# Recognition of a Nocardia DUF3558 protein by a minibinder

The starting design was an 85-residue minibinder that rested two helices and a loop against a DUF3558 domain-containing protein from Nocardia. Nothing was measured in a laboratory: both structures and outcomes were computed.

Target sequence: MSGGCSSTTDGTPTAPTTQDKQAATAALWDPCTIPHETWQQVGVAPSTLRPTIAGSDHVDGFKHCGGHDVPWTFGVDVWSQIYSVDDYRHKESGTTFTPVTIAGRDGFEYHKTADECNLIFASEKGSYSIEVLKQDPESAVVPCDQATTVANAIVPLFPR

Starting binder sequence: MEEFRIKISEKELFKIKKAIHKGENLDEVLKKYGLTEEELIFNAFIPGRVFRPHFSDEEKVEIIENNKLVNEKVKKALIEEIEKR

Predicted structure:
């Protein structure tokens, strides 16, 4: 609404620029705003929380927060991303996305291996994901059961 | 046959990663298991955060190329692994 009187700059559609993607990324909800007490409730030690993505402070299209339990039997990653659920269904073609409802919010569950589980929910700016990875191969952690437990605590905090 | 690929069990990889995470000396851990740092990086990253489903192949390549701690030979091998998947 405001700024709608901008002059004739780029009245013709152009391909999205790096600046457009950077602006969309900056507008994403930050999963590191999840309170430490919520992370503790789901078994994640707050001292292990990191926003970094594979050692990088920033990857266009994503905001992230993740950590693990004290013995490192499982890890939890929460993602805020500019890509829609449909974008992920395309990217993960061949993977079954199973509908779920968690804490009153509809989403999908999928996994590519037995040691992980992904929950993904649509958002106004793209999507939110919760990923649980079983780290200790000898632990009794069942990734999707653990992901459901985590999601029941975290999904209520997701914006629209 | 990939230059850095090794046959090591998930149990042993977890023990190695946990020892390093706890602050044990990297060189001593590598020596104990007969690994190079390159081999550990290559095999620990394959099921790790770079190759999991959140990233497109283009994003995975970007993340690997921008990593300043991984030498170029290992980067090339990791990028080739993406193309094979």
């Amino acid at each position: 609404m405001s700024g709608g009187c901008s002059s004739t700059t780029d009245g013709t559609p152009t391909a999205p620029t790096t600046q457009d993607k950077q602006a969309a990324t900056a507008a994403l909800w930050d999963p590191c705003t999840i309170p430490h007490e919520t992370w503790q409730q789901v078994g994640v030690a707050p001292s292990t929380l990191r926003p970094t993505i594979a050692g990088s402070d920033h990857v266009d299209g994503f905001k992230h927060c993740g950590g693990h339990d004290v013995p490192w039997t499982f890890g939890v990653d929460v993602w805020s991303q500019i890509y829609s659920v449909d974008d992920y269904r395309h990217k993960e073609s061949g993977t079954t996305f199973t509908p779920v409802t968690i804490a009153g919010r509809d989403g999908f569950e999928y996994h590519k291996t037995a040691d992980e589980c992904n929950l993904i929910f649509a958002s106004e700016k793209g999507s939110y994901s919760i990923e649980v990875l079983k780290q200790d191969p000898e632990s009794a952690v069942v990734p999707c059961d653990q992901a459901t437990t985590v999601a029941n605590a975290i999904v209520p905090l997701f914006p629209r | 046959m990939e230059e850095f690929r090794i046959k090591i069990s998930e149990k042993e990889l977890f023990k190695i990663k946990k020892a390093i995470h706890k602050g044990e000396n990297l060189d001593e851990v590598l020596k104990k298991y007969g690994l190079t740092e390159e081999e550990l990086i290559f095999n620990a990253f394959i099921p790790g955060r770079v190759f999991r489903p959140h990233f497109s192949d283009e994003e995975k390549v970007e993340i690997i190329e921008n990593n300043k701690l991984v030498n170029e030979k290992v980067k090339k091998a990791l990028i080739e692994e993406i193309e094979k998947r």

The binder's first helix gathered around target Trp72. Its central loop, including Arg49 through Phe55, lay across the target strands bearing Asp77, Trp79 and Glu131, and its fourth helix met target Val59, Phe62 and Tyr83. Each trial applied several swaps to the best design so far.

## The first helix, central loop and fourth helix

Trial 1 combined Phe14→His, Pro53→Thr and Phe55→Ala. Binder Phe14 had rested against target Trp72, Gln135, Asp136 and Pro137, Pro53 against target Glu92, Tyr110 and Lys112, and Phe55 against target Ile53, Phe62 and Trp79. The swaps greatly weakened predicted binding. No reliable pose emerged, perhaps because two separate patches each lost a hydrophobic ring.

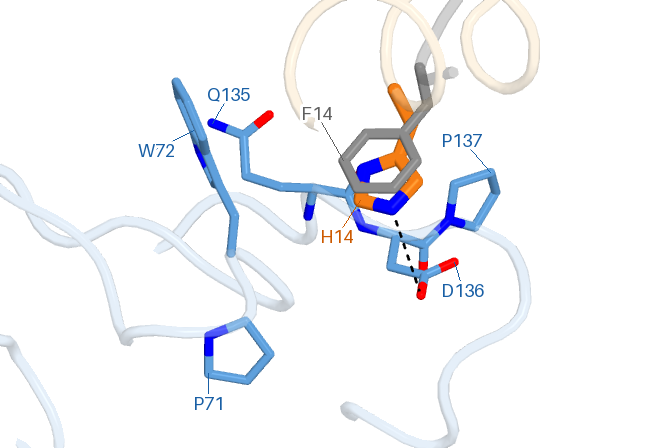
Binder Phe14→His near target Trp72 and Gln135 through Pro137, with the old side chain gray, the new one orange and target residues blue. The close-ups each come from a single predicted structure, whose polar contacts are dashed; some don't hold up in repeat predictions, and the text doesn't count them.

Trial 2 made Phe14→Leu, Arg52→Gln and Glu59→Asp. Away from Phe14's patch, binder Arg52 had formed salt bridges with target Asp77 and Glu131, while Glu59 had paired with target Lys21, hydrogen-bonded to Tyr83 and touched Phe62. The variant was predicted to be affinity-reducing. Leu14 kept only target Gln135 and Asp136, Gln52 had no lasting partner, and Asp59 kept only target Phe62. Lost charge and reach probably outweighed new contacts from binder Lys18 and Phe45.

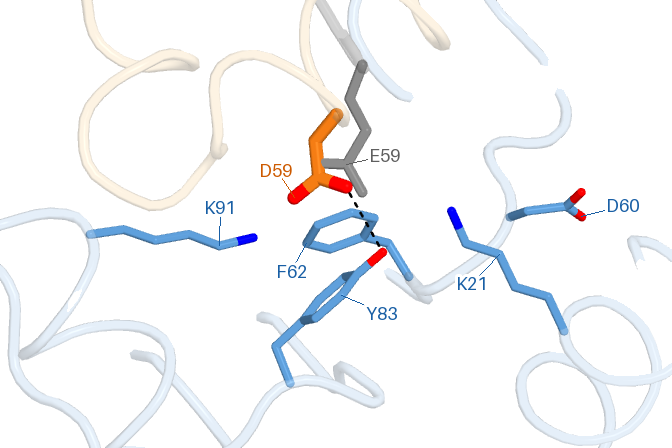
Binder Glu59→Asp near target Lys21, Phe62 and Tyr83.

Trial 3 joined Phe14→His and Glu59→Trp, at those same patches, with Lys18→Asn. Binder Lys18 had touched target Trp72 and hydrogen-bonded to the backbone of target Pro71. The expected result was a large loss of binding. The binder could not be placed with confidence; exchanging a salt-bridging carboxylate for a bulky indole may have contributed.

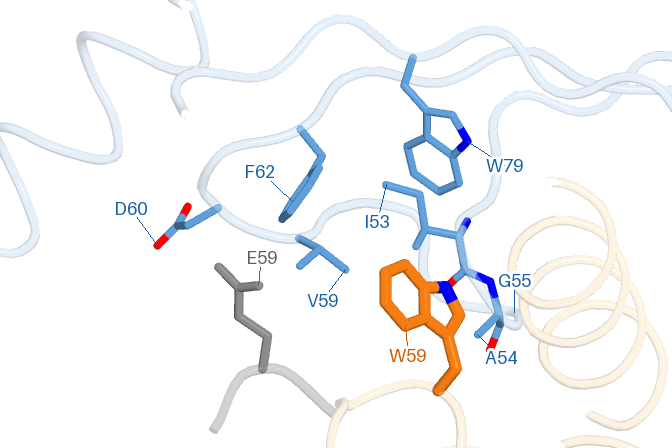
Binder Glu59→Trp, laid onto the earlier design's pose, near target Val59, Phe62 and Trp79.

## The central loop and its flanks

Trial 4 paired Arg49→Ile with Pro53→Tyr. Binder Arg49 had formed a salt bridge with target Asp77, and Pro53 had lain against target Glu92, Tyr110 and Lys112. Relative to the starting design, the pair raised predicted affinity, and both were carried forward. Ile49 met target Ala54, while Tyr53 hydrogen-bonded to target Asp77 and leaned on Trp79 and Glu131. Binder His21 lost its hydrogen bond to target His68. Tyrosine's ring and hydroxyl plausibly suited this aromatic, acidic surface, though neither swap was tried alone.

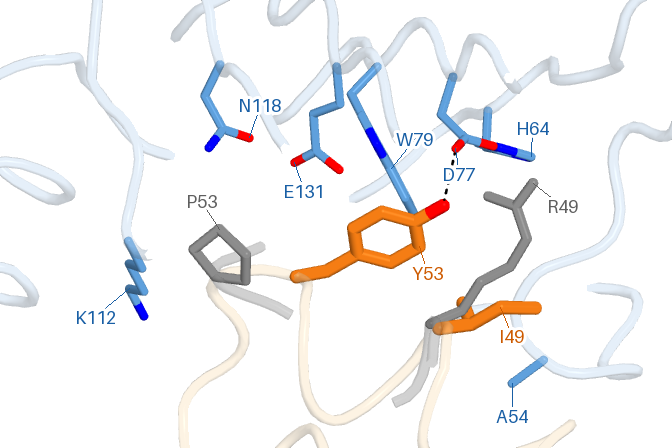
Binder Pro53→Tyr and Arg49→Ile near target Ala54, Asp77, Trp79 and Glu131.

Trial 5 introduced His54→Ala, Asn67→Ser and Val70→Leu. Binder His54 had sat among target Tyr88, Glu92 and Tyr110, hydrogen-bonding to Tyr110 and, through its backbone, to target Lys91. Asn67 had bonded to the backbone of target Ala54, and Val70 had lacked a regular partner. With these swaps, modelled binding appeared sharply diminished. No dependable pose remained, and removal of the well-connected imidazole was a likely contributor.

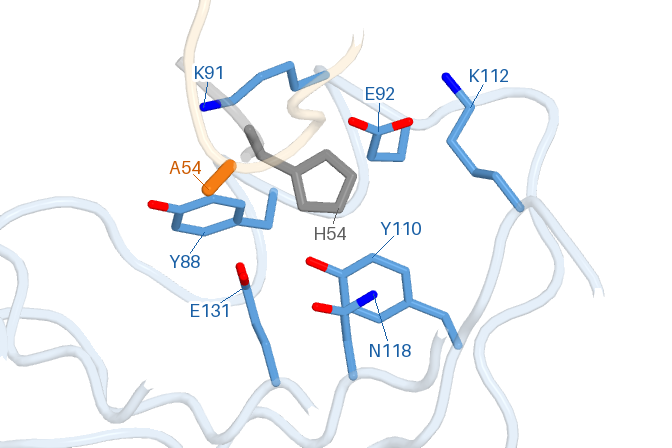
Binder His54→Ala near target Tyr88, Lys91, Glu92 and Tyr110.

Trial 6 made His21→Leu, Val50→Ala and Ile63→Arg. Binder His21 had touched target Trp72, Val50 had grazed target Ala54, and Ile63 had rested on target Val59. The swaps severely weakened computed binding. The pose became uncertain, possibly because a long, charged arginine suited the nonpolar contact poorly.

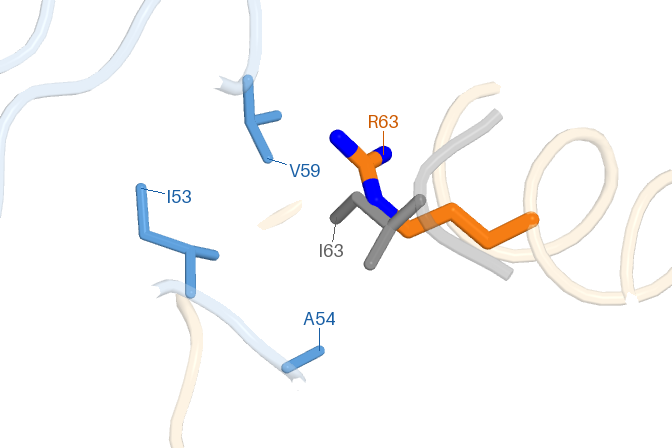
Binder Ile63→Arg near target Ile53, Ala54 and Val59.

Trial 7 combined His21→Asp, beside target Trp72, with His54→Ala, beside target Tyr88, Glu92 and Tyr110. This was predicted to be an affinity-reducing change. Asp21 still touched Trp72. Binder Ala54 met target Trp79 and bonded through its backbone to Tyr88, but no longer reached Glu92 or Tyr110. As in trial 5, a methyl group seemed a poor substitute for the polar ring.

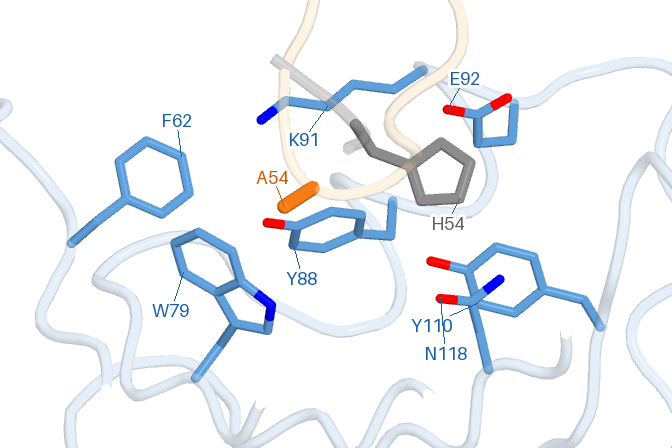
Binder His54→Ala near target Trp79, Tyr88, Glu92 and Tyr110.

## The patches around target Trp72, Trp79 and Val59

Trial 8 paired Lys17→Tyr with Lys18→Ile. Binder Lys17 had lain against target Trp72, while Lys18 by then only brushed target Pro71 and Trp72. Adopting the pair was expected to cost binding. Ile18 settled against Trp72, but Tyr17 made no persistent contact, suggesting that its rigid ring could not follow lysine's flexible chain.

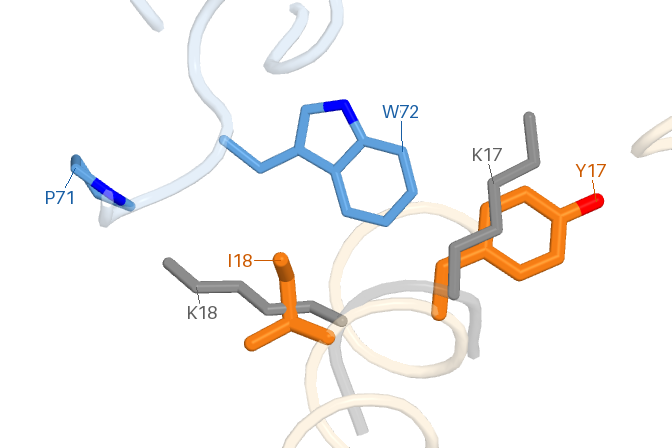
Binder Lys17→Tyr and Lys18→Ile near target Pro71 and Trp72.

Trial 9 made Phe14→Glu and Tyr53→Pro, replacing rings that had touched target Trp72 and Trp79, respectively. Against the best design so far, predicted affinity fell steeply. No trustworthy pose was found. The likely costs were lost aromatic packing and a new negative charge near target Asp136.

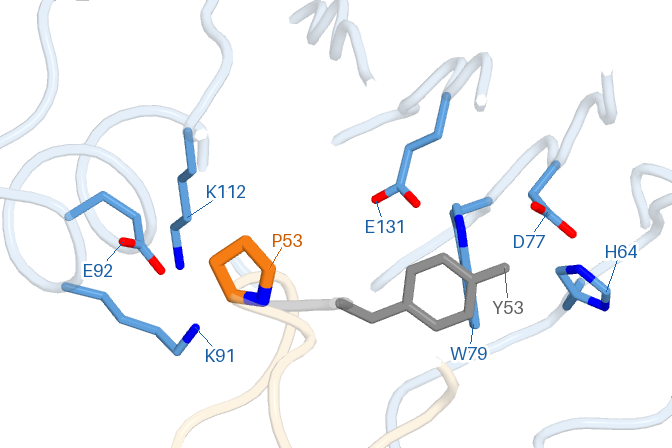
Binder Tyr53→Pro, laid onto the earlier design's pose, near target Asp77, Trp79 and Glu131.

Trial 10 combined Glu59→Gln and Ile63→Phe. Binder Glu59 had engaged target Lys21, Phe62 and Tyr83, and Ile63 had touched target Val59. In their presence, the new residues left modelled binding diminished. Gln59 retained Phe62 and Tyr83 but lost the salt bridge, while Phe63 spread over target Ala54, Ser56 and Val59. Binder His54 also lost its bond to target Lys91. Broader packing apparently could not repay these polar losses.

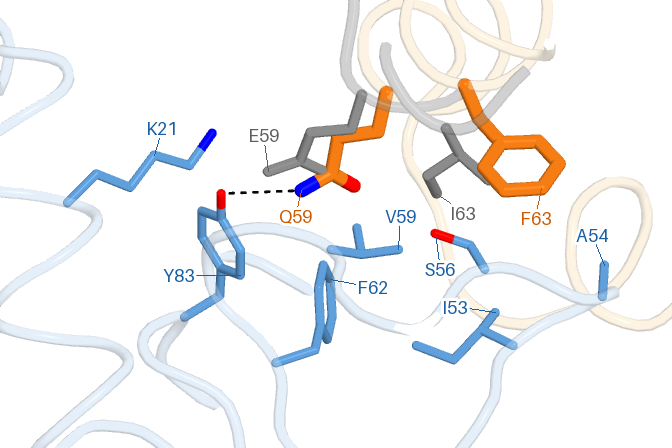
Binder Glu59→Gln and Ile63→Phe near target Lys21, Val59, Phe62 and Tyr83.

Trial 11 introduced Phe14→Ala, at the patch around target Trp72, and Leu69→Thr, where the binder had made no lasting contact. The swaps weakened predicted binding. Ala14 merely grazed target Gln135, and Thr69 remained unengaged. Binder Lys11 lost its salt bridge to target Glu138, although Lys18 gained one to target Asp136. Alanine was probably too small to cover the patch.

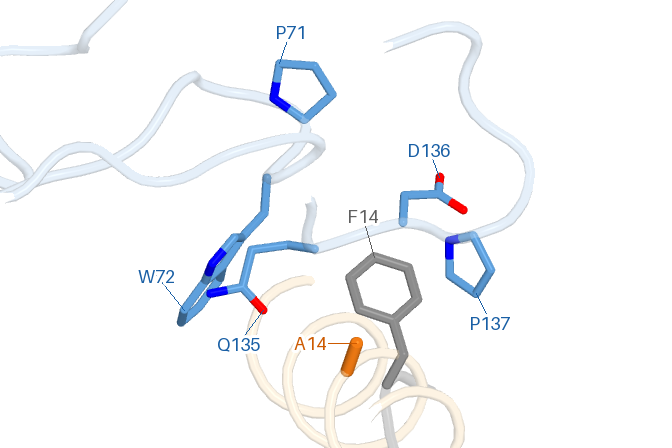
Binder Phe14→Ala near target Trp72, Gln135 and Pro137.

Trial 12 made Phe14→Asp and Ile63→Ser, at the contacts with target Trp72 and Val59, respectively. The variant was computed to be strongly affinity-reducing. Its placement was unresolved, plausibly because short polar groups replaced hydrophobic contacts on both helices.

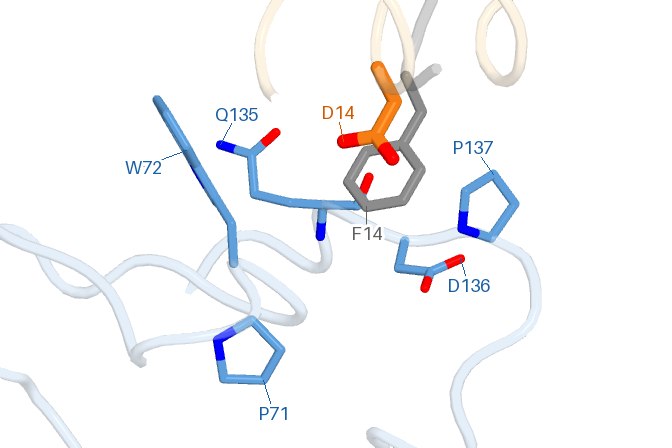
Binder Phe14→Asp near target Trp72, Asp136 and Pro137.

## Around target Ala54 and the neighboring aromatic residues

Trial 13 paired Ile49→Arg with His54→Trp. Binder Ile49 had touched target Ala54, and His54 had nestled among target Tyr88, Glu92 and Tyr110. The predicted result was a loss of binding. Arg49 formed salt bridges with target Asp77 and Glu131, while Trp54 kept only target Tyr88 and the backbone bond to Lys91. The larger ring perhaps fitted poorly, and added salt bridges did not rescue the pair.

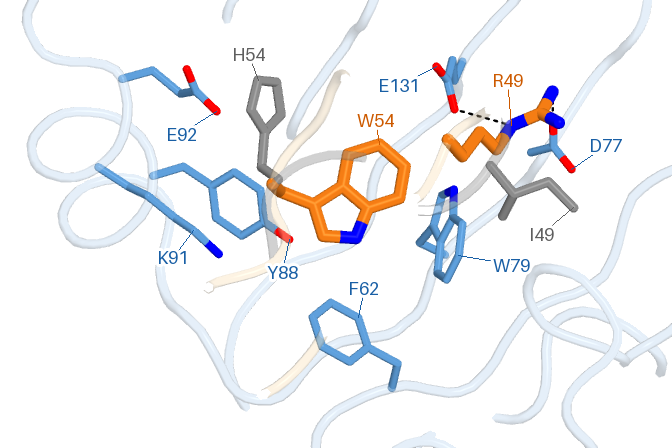
Binder His54→Trp and Ile49→Arg near target Asp77, Tyr88, Lys91 and Glu131.

Trial 14 combined Ile46→Met, Ile49→Leu and Phe55→Tyr. Both binder isoleucines had touched target Ala54, and Phe55 had sat against target Ile53, Phe62 and Trp79. Compared with the best design so far, the swaps greatly lowered predicted affinity. Met46 and Leu49 lost steady contact, while Tyr55 kept the same neighbors. Either the lost packing or a hydroxyl in nonpolar surroundings could have been responsible.

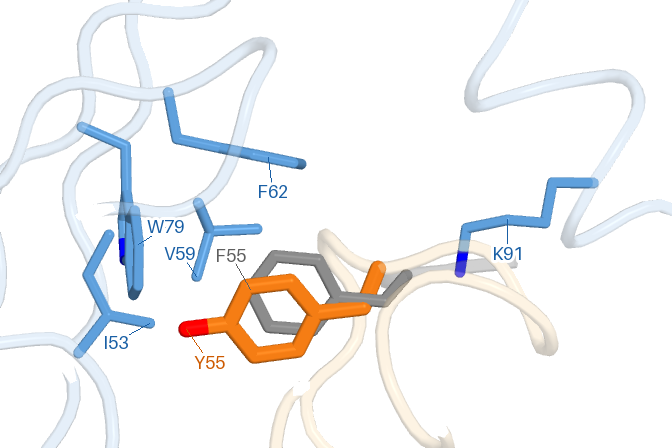
Binder Phe55→Tyr near target Ile53, Phe62 and Trp79.

Trial 15 made Lys17→Leu, His21→Asp and Asn67→Ser. Binder Lys17 and His21 had touched target Trp72, and Asn67 had hydrogen-bonded to the backbone of target Ala54. With these swaps, modelled binding appeared greatly enhanced, and all three were kept. Each new residue retained its predecessor's partner. Binder Ile49 shifted from target Ala54 to Asp77 and Trp79, and binder Phe45 met Ala54. Leucine may have suited the indole of Trp72, but the contacts did not clearly explain so large a gain. Asp21 and Ser67 had each accompanied His54→Ala before, which pointed further to that swap as the earlier liability.

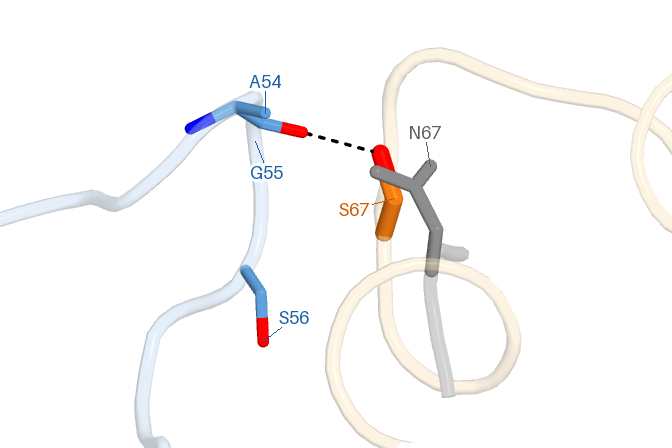
Binder Asn67→Ser near target Ala54, Gly55 and Ser56.

## The whole interface

The best design overall came from trial 15 and was predicted to bind far better than the start. It carried Lys17→Leu, His21→Asp, Arg49→Ile, Pro53→Tyr and Asn67→Ser.

Final binder sequence: MEEFRIKISEKELFKILKAIDKGENLDEVLKKYGLTEEELIFNAFIPGIVFRYHFSDEEKVEIIENSKLVNEKVKKALIEEIEKR

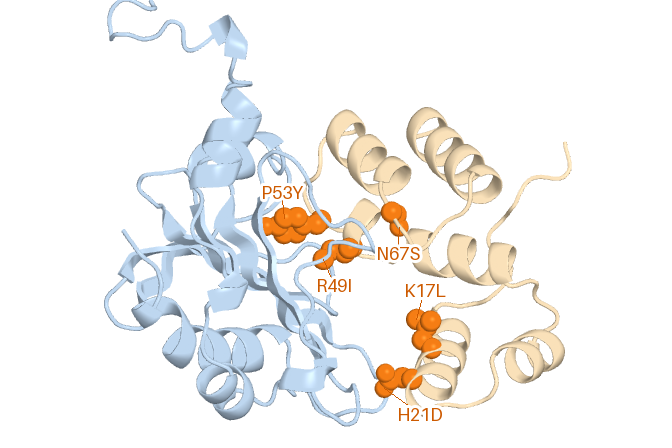
The final complex, with the target pale blue, the binder pale orange and side chains that differ from the start as orange spheres.

Because swaps always came in groups, preferences at single positions remained inferences. In the binder's central loop, the predictions favored hydrophobic Ile49 and aromatic Tyr53 and Phe55 around target Trp79, with Tyr53 finally hydrogen-bonding to target Gln81 and Ser129. They also favored the compact polar ring of His54 against target Glu92 and Tyr110, and positive Arg52 opposite target Glu131.

On the flanks, they favored aromatic Phe14 and aliphatic Leu17 against target Trp72, nonpolar Ile63 against target Val59, and a hydrogen-bonding residue at binder position 67. Binder Glu59 offered both the length and the charge to pair with target Lys21. The predictions argued against shrinking or charging Phe14, replacing His54 with alanine or tryptophan, shortening or neutralizing Glu59, and assuming that conservative swaps in and beside the central loop would be harmless.